# Nanobody variants against a DUF4332 domain-containing protein

The target is a DUF4332 domain-containing protein from an unclassified Methanobacterium.

Target sequence: MSRNKKEPIDKLNNIGIKNTLHLFNRVKTPDDRNEVASETGLSNDEIMRLTKFCDLSRVKWMGPIFARLFLESKADTVEKLSESNPEILYEKLVEINNSKGYTKAKFVENDVRLCVNIAKMVPNVIKY

Starting nanobody, numbered sequentially along the chain: EVQLVESGGGLVQPGGSLRLSCAASGFTISSYDMSWVRQAPGKGLEWVSYIDSYNGNINYADSVKGRFTISRDNSKNTLYLQMNSLRAEDTASYYCARLKQAGETSPVWGQGTLVTVSS

This is the structural model for those sequences.
Amino acid sequence: MSRNKKEPIDKLNNIGIKNTLHLFNRVKTPDDRNEVASETGLSNDEIMRLTKFCDLSRVKWMGPIFARLFLESKADTVEKLSESNPEILYEKLVEINNSKGYTKAKFVENDVRLCVNIAKMVPNVIKY
Amino acid sequence: EVQLVESGGGLVQPGGSLRLSCAASGFTISSYDMSWVRQAPGKGLEWVSYIDSYNGNINYADSVKGRFTISRDNSKNTLYLQMNSLRAEDTASYYCARLKQAGETSPVWGQGTLVTVSS
């Protein structure tokens, strides 16, 4: 069985990062992320993707499926999501989901509009 | 100084009504998206409603649709939440929020007003 899909989680666990809150508190600045990369051996790209996932996960209305969809779009941080045009973003997410099949559940523009508006209630804490 | 001050909370029986007010100062309320958020005892924050500054779009959480109405009075620089048909599950501290715009790092929150629905 390949460990490659689980390897970043194991490396994070080894330094005491066991959940998204722990990770969020360790990746707030570029220096924080460099430290985590040094301690874990994870690449900068892996750390950045994990950072963006933790950031987006703070938008509690959206589940992890929407967080993954947003990661594949230009709205891949809370700040960018909060500044997005919901109509344009909706069309892009439909395109991404048709291509990659992240969810079989149908979502509508208002679902995306709600995510954008909730992101406006979430502080921009991660310094990229 | 930007400030939001909520009022109108209190004790009410199930089926009753309350109107919450959020007086804004230091900015023009019609220039920002505004929201109501609540926190029941021992629970996390729950978004309740928002009103969009651009086109006036209003949206509600499913749990309050048909019972709560968000509105604003620009002449008084005040946001309102009319709460009808109140249930025990509506018991919470209710917060007014000014949603952040591009270039801002955080929303602005009021200190909240407590609504208790109990017989």

All structures and binding effects here are computed predictions, not measurements.

## 1. K100Y and A102R

Per the model, binding after K100Y and A102R drops sharply relative to the working design, which is the starting nanobody. In that design, CDR3 Lys100 hydrogen-bonds to the target's Asn124 and the backbone of Ala119, Lys120 and Val122, while binder Ala102 rests against target Glu83. The variant has no reliable pose. Tyrosine probably cannot reproduce lysine's bonds, though the bulky arginine may also interfere.

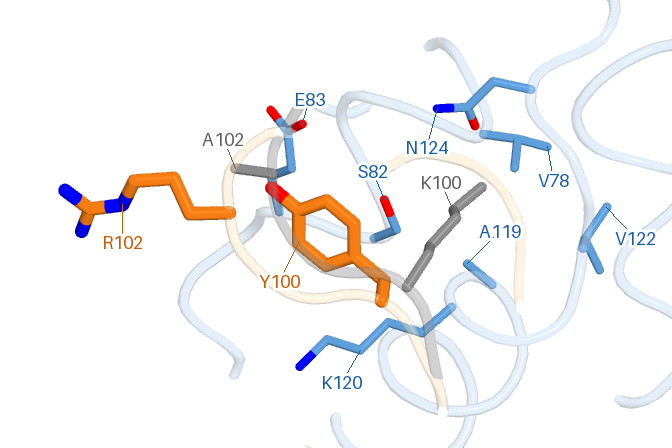
K100Y and A102R overlaid on the earlier pose near target Glu83, Lys120 and Asn124, with old side chains gray, new ones orange and target residues blue. Throughout, dashed lines are the polar contacts of just the one model drawn; the text follows the consensus of the predictions, so the two can differ.

## 2. S35L and T105S

If S35L and T105S are made, the binder is predicted to bind much worse, with no dependable placement. Its CDR1 Ser35 only grazes target Met121, and leucine may not fit there. Binder Thr105 pairs with target Asn124 backbone to backbone, a bond serine could in principle keep.

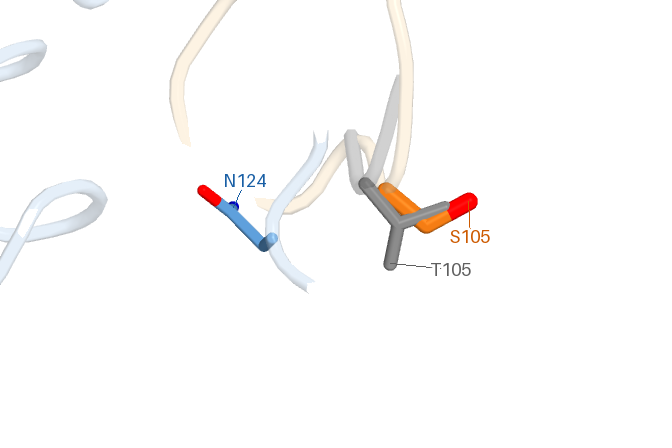
T105S overlaid on the earlier pose beside target Asn124.

## 3. S35N, K100E and S106L

Flag on S35N, K100E and S106L: large predicted affinity loss. No convincing complex forms. The binder's Ser35 and Ser106 have only glancing contacts, with target Met121 and Pro123 respectively. Glutamate at 100 reverses the charge and cannot donate hydrogen bonds to backbone carbonyls, making it a plausible but unisolated cause.

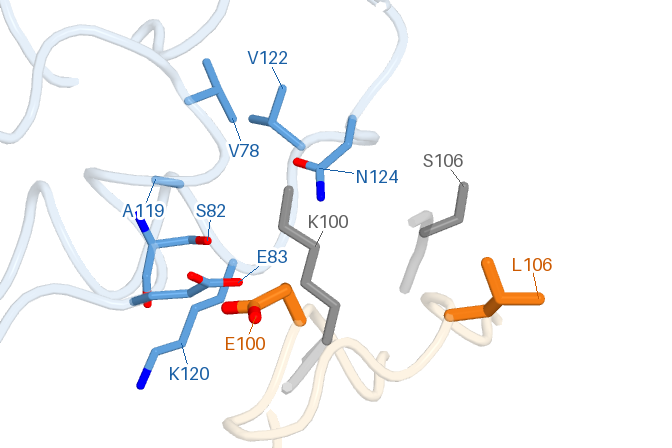
K100E and S106L overlaid on the earlier pose near target Ala119, Lys120, Val122 and Asn124.

## 4. S35Y, N59L and P107M

Modelled binding falls steeply after S35Y, N59L and P107M, and the pose becomes uncertain. Leucine cannot make the side-chain hydrogen bond available between CDR2 Asn59 and target Asn110. Methionine replaces the rigid binder proline lying against target Met121 and Pro123, and tyrosine adds considerable bulk at 35. Any of these could contribute.

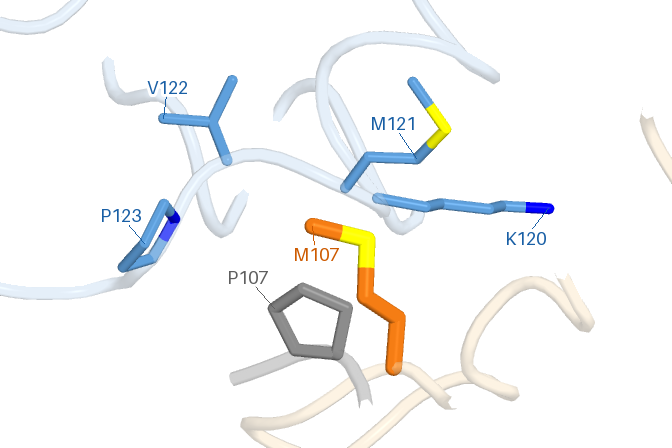
P107M beside target Lys120, Met121, Val122 and Pro123.

## 5. Y50Q, A102L and S106T

With Y50Q, A102L and S106T, the binder is expected to bind worse. Its Gln50 keeps tyrosine's hydrogen bond to target Asn117 but loses the ring's packing on Leu114 and Asn117. Binder Leu102 still meets target Glu83, and Thr106 still just brushes target Pro123.

Elsewhere, binder Pro107 gains contact with target Val122, but binder Asp33 loses its salt bridge to target Lys120 and binder Asn59 its bond to target Asn110. The aromatic ring may help seat the nanobody on this helix.

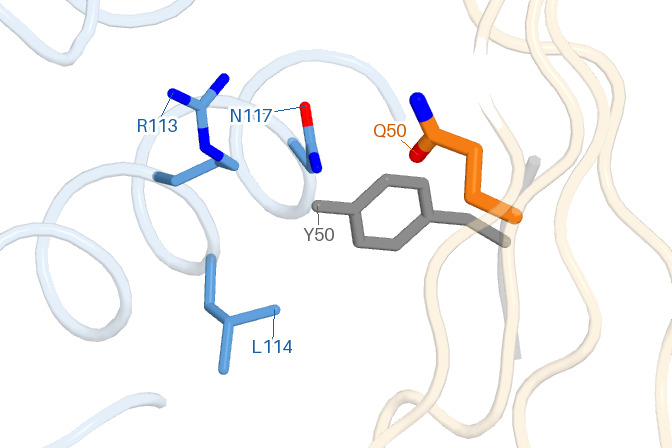
Y50Q beside target Arg113, Leu114 and Asn117.

## 6. S35I and L99Y

Flag on S35I and L99Y: severe predicted affinity loss. CDR3 Leu99 normally nestles against target Lys120 and Met121, and binder Ser35 borders the same methionine. Enlarging both may crowd this patch, but with no trustworthy pose that remains an inference.

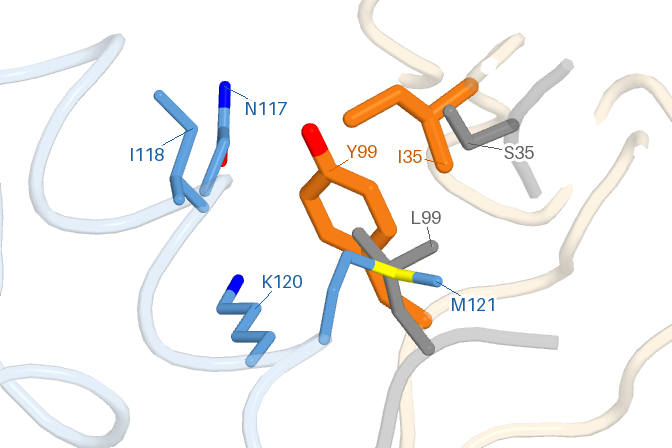
L99Y and S35I beside target Asn117, Ile118, Lys120 and Met121.

## 7. K100D and P107S

Per the model, K100D and P107S weaken binding greatly, leaving no settled pose. Aspartate is short and negative where the binder's lysine reaches the target backbone. Serine gives up proline's rigidity and its nonpolar surface against target Met121 and Pro123. The two effects cannot be separated.

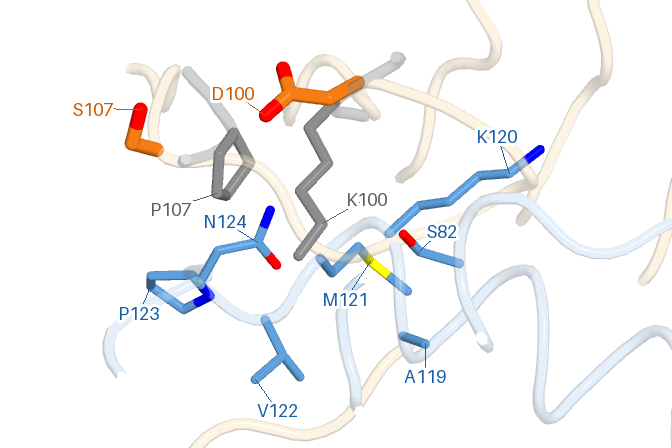
K100D and P107S overlaid on the earlier pose along target Ala119 to Asn124.

## 8. D33T and S35R

If D33T and S35R are made, predicted binding is much poorer, and the binder finds no clear position. Threonine cannot keep binder Asp33's salt bridge with target Lys120. Arginine puts a long, charged chain beside nonpolar target Met121, and every enlargement of binder Ser35 so far has accompanied a large loss.

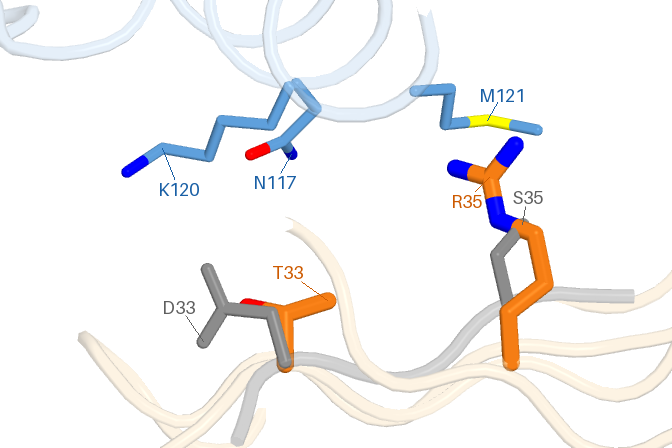
S35R and D33T beside target Asn117, Lys120 and Met121.

## 9. Y54K and T105S

Flag on Y54K and T105S: predicted affinity gain. This variant becomes the working design. Binder position 54, in CDR2, has no lasting target contact with either residue. Binder Ser105 keeps the backbone bond to target Asn124 while losing threonine's packing against it, so the contacts do not explain the gain. Since T105S is tolerated here, S35L is the likelier cause of variant 2's loss.

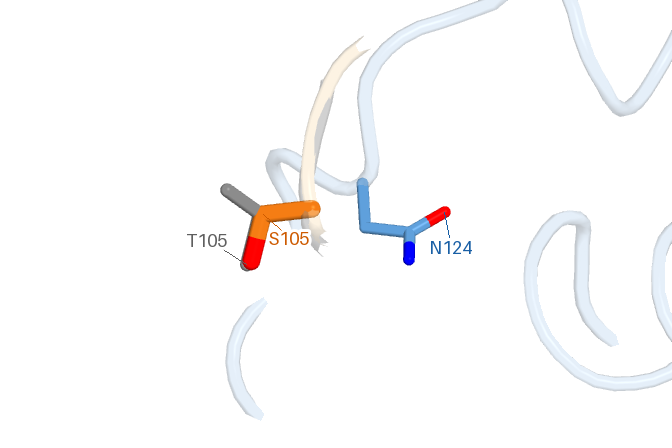
T105S beside target Asn124.

## 10. Y50F, L99V and P107Y

After Y50F, L99V and P107Y, modelled binding drops far below the updated working design, with no credible pose. Phenylalanine keeps the ring at binder position 50 but lacks the hydroxyl that can bond to target Asn117. Valine shortens the binder's reach toward target Lys120 and Met121, while tyrosine may be too large against target Pro123.

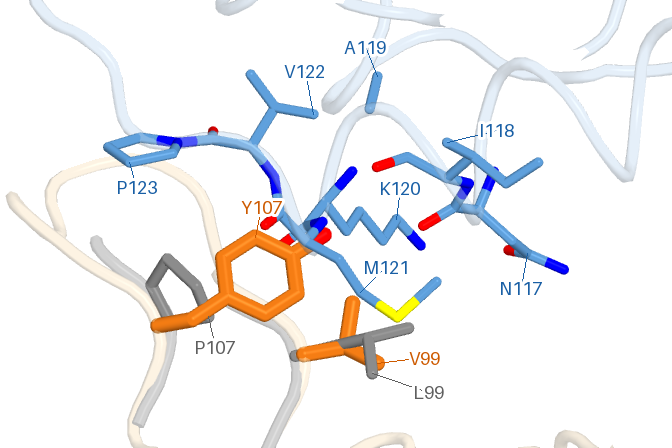
P107Y and L99V overlaid on the earlier pose along target Asn117 to Pro123.

## 11. K100R and P107R

Given K100R and P107R, the binder is predicted to bind far worse and cannot be placed reliably. Arginine preserves the charge at binder position 100, but its broad, flat tip may not match lysine's bonding geometry. Alternatively, the loss could come from putting charge at 107, against nonpolar target Met121 and Pro123.

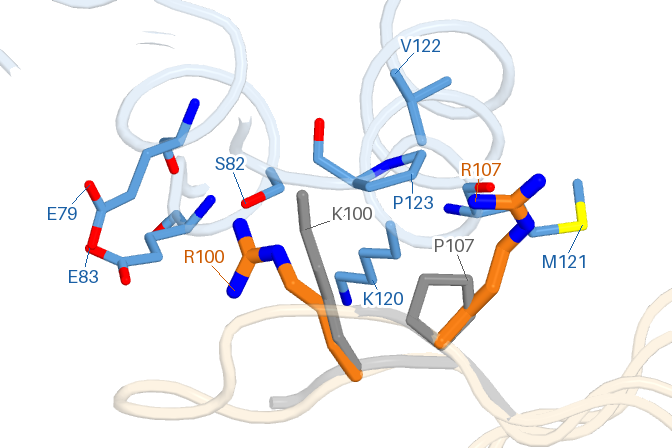
K100R and P107R overlaid on the earlier pose near target Glu83 and Lys120 to Pro123.

## 12. A102P, E104F and S105D

Flag on A102P, E104F and S105D: large predicted affinity loss. The binder's Ala102 contact with target Glu83 and the backbone bonds from binder Glu104 and Ser105 to target Asn124 give way to an unresolved pose. These bonds need no particular side chain, so altered loop shape or local fit may be responsible.

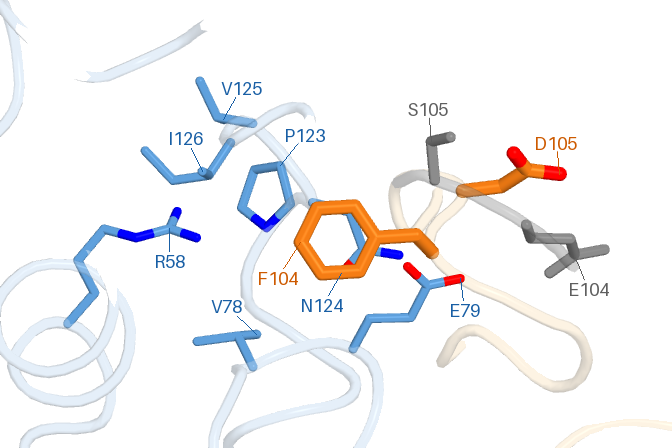
E104F and S105D overlaid on the earlier pose near target Arg58, Glu79 and Pro123 to Ile126.

## 13. L99Q and P107I

Per the model, binding declines sharply after L99Q and P107I, and no firm pose emerges. The binder's Leu99 and Pro107 both cover target Met121. Glutamine brings a polar group to that greasy surface, while isoleucine stays nonpolar but lacks proline's ring, suggesting that shape may matter alongside hydrophobicity.

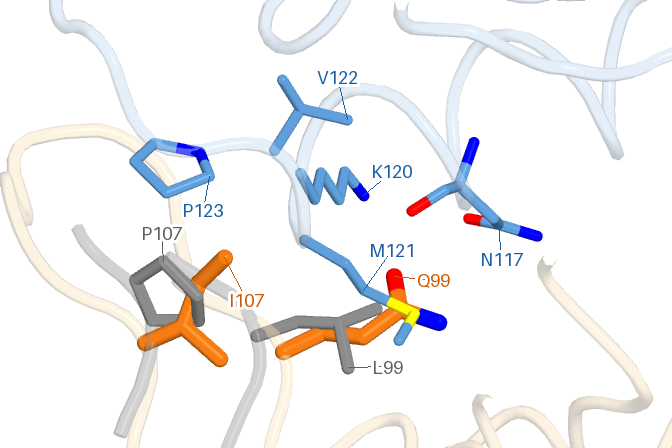
P107I and L99Q beside target Asn117 and Lys120 to Pro123.

## 14. L99F and S105A

If L99F and S105A are made, expected binding is much weaker, again without a dependable pose. Alanine could retain the binder's backbone bond to target Asn124, so suspicion leans toward phenylalanine. Larger, smaller and polar replacements for binder Leu99 have all accompanied losses, consistent with a close fit against target Lys120 and Met121.

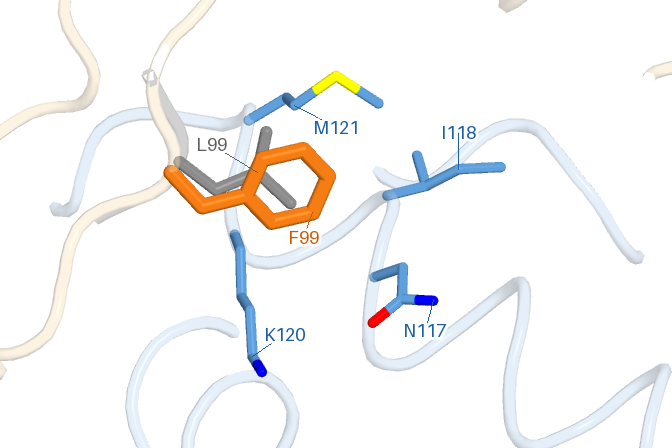
L99F overlaid on the earlier pose near target Asn117, Ile118, Lys120 and Met121.

## 15. D52E and Q101G

Flag on D52E and Q101G: predicted gain in affinity. Both swaps enter the working design. CDR2 Asp52 has no stable target contact, whereas Glu52, one methylene longer, forms a salt bridge with target Arg113 and a hydrogen bond to Asn117. That reach plausibly helps, although binder Gly101, which like glutamine makes no steady contact, could influence the loop.

Binder framework Trp47 also gains packing on target Ile118. These additions come with the loss of the binder's Asn59 bond to target Asn110 and its Ala102 contact with target Glu83.

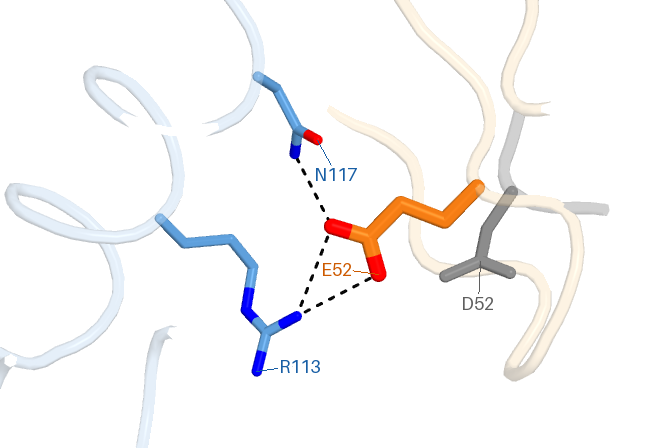
D52E beside target Arg113 and Asn117.

## 16. D33N, N57I and A102P

Modelled binding rises over the working design after D33N, N57I and A102P, and all three are kept. Binder position 33 trades its salt bridge with target Lys120 for a hydrogen bond to Asn117. CDR2 Ile57 packs against target Arg113, which asparagine only skims, plausibly using the arginine's hydrocarbon stem. Binder Pro102 lightly touches target Glu83.

The binder's Asn59 regains its bond to target Asn110, while its Tyr50 loses the bond to target Asn117. No single swap can be credited, but proline's tolerance here points toward E104F or S105D in variant 12.

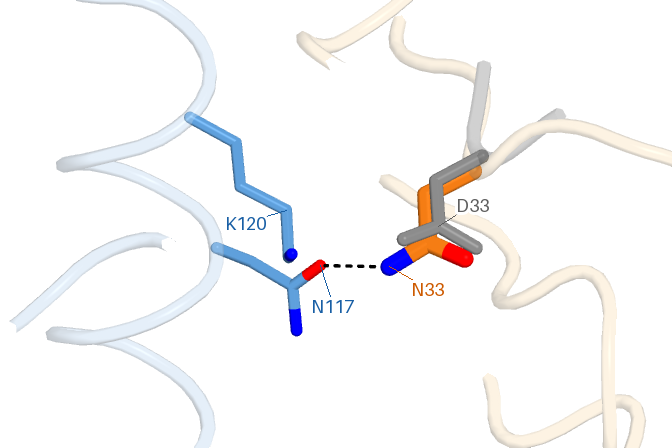
D33N beside target Asn117 and Lys120.

## The resulting design

Variant 16 is the best overall, carrying D33N, D52E, Y54K, N57I, Q101G, A102P and T105S. It has a confidently modelled interface and is predicted to bind far better than the start.

Final sequence: EVQLVESGGGLVQPGGSLRLSCAASGFTISSYNMSWVRQAPGKGLEWVSYIESKNGIINYADSVKGRFTISRDNSKNTLYLQMNSLRAEDTASYYCARLKGPGESSPVWGQGTLVTVSS

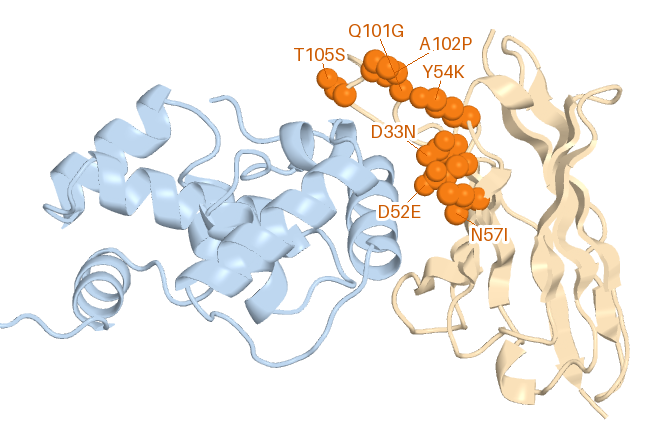
The whole final complex, with the target pale blue, the binder pale orange and side chains that differ from the start as orange spheres.

## What this target wants

The predictions favor a binder that covers the target helix from Asn110 to Met121 and follows the loop to Asn124. They favor close nonpolar packing around target Met121, supplied by binder Trp47, Leu99 and Pro107, with a small Ser35 alongside. Binder Trp47 also meets target Trp61, Leu114 and Ile118, and aromatic Tyr50 covers target Leu114 and Asn117.

On the helix's polar side, the favored binder residues are a long acid at 52 and a hydrophobe at 57 for target Arg113, plus asparagines at 33 and 59 for target Asn117 and Asn110. The salt bridge to target Lys120 appears dispensable. In CDR3, they favor lysine at 100 to bond with the target backbone, and a loop shape that lets binder Gly103 reach target Glu83 and positions 104 and 105 bond to target Asn124 through their backbones.

The predictions argue against enlarging binder Ser35, removing the ring at 50, or replacing Leu99, Lys100 or Pro107. Each was tested only alongside other swaps, so these cautions rest on patterns across variants and on the modelled contacts.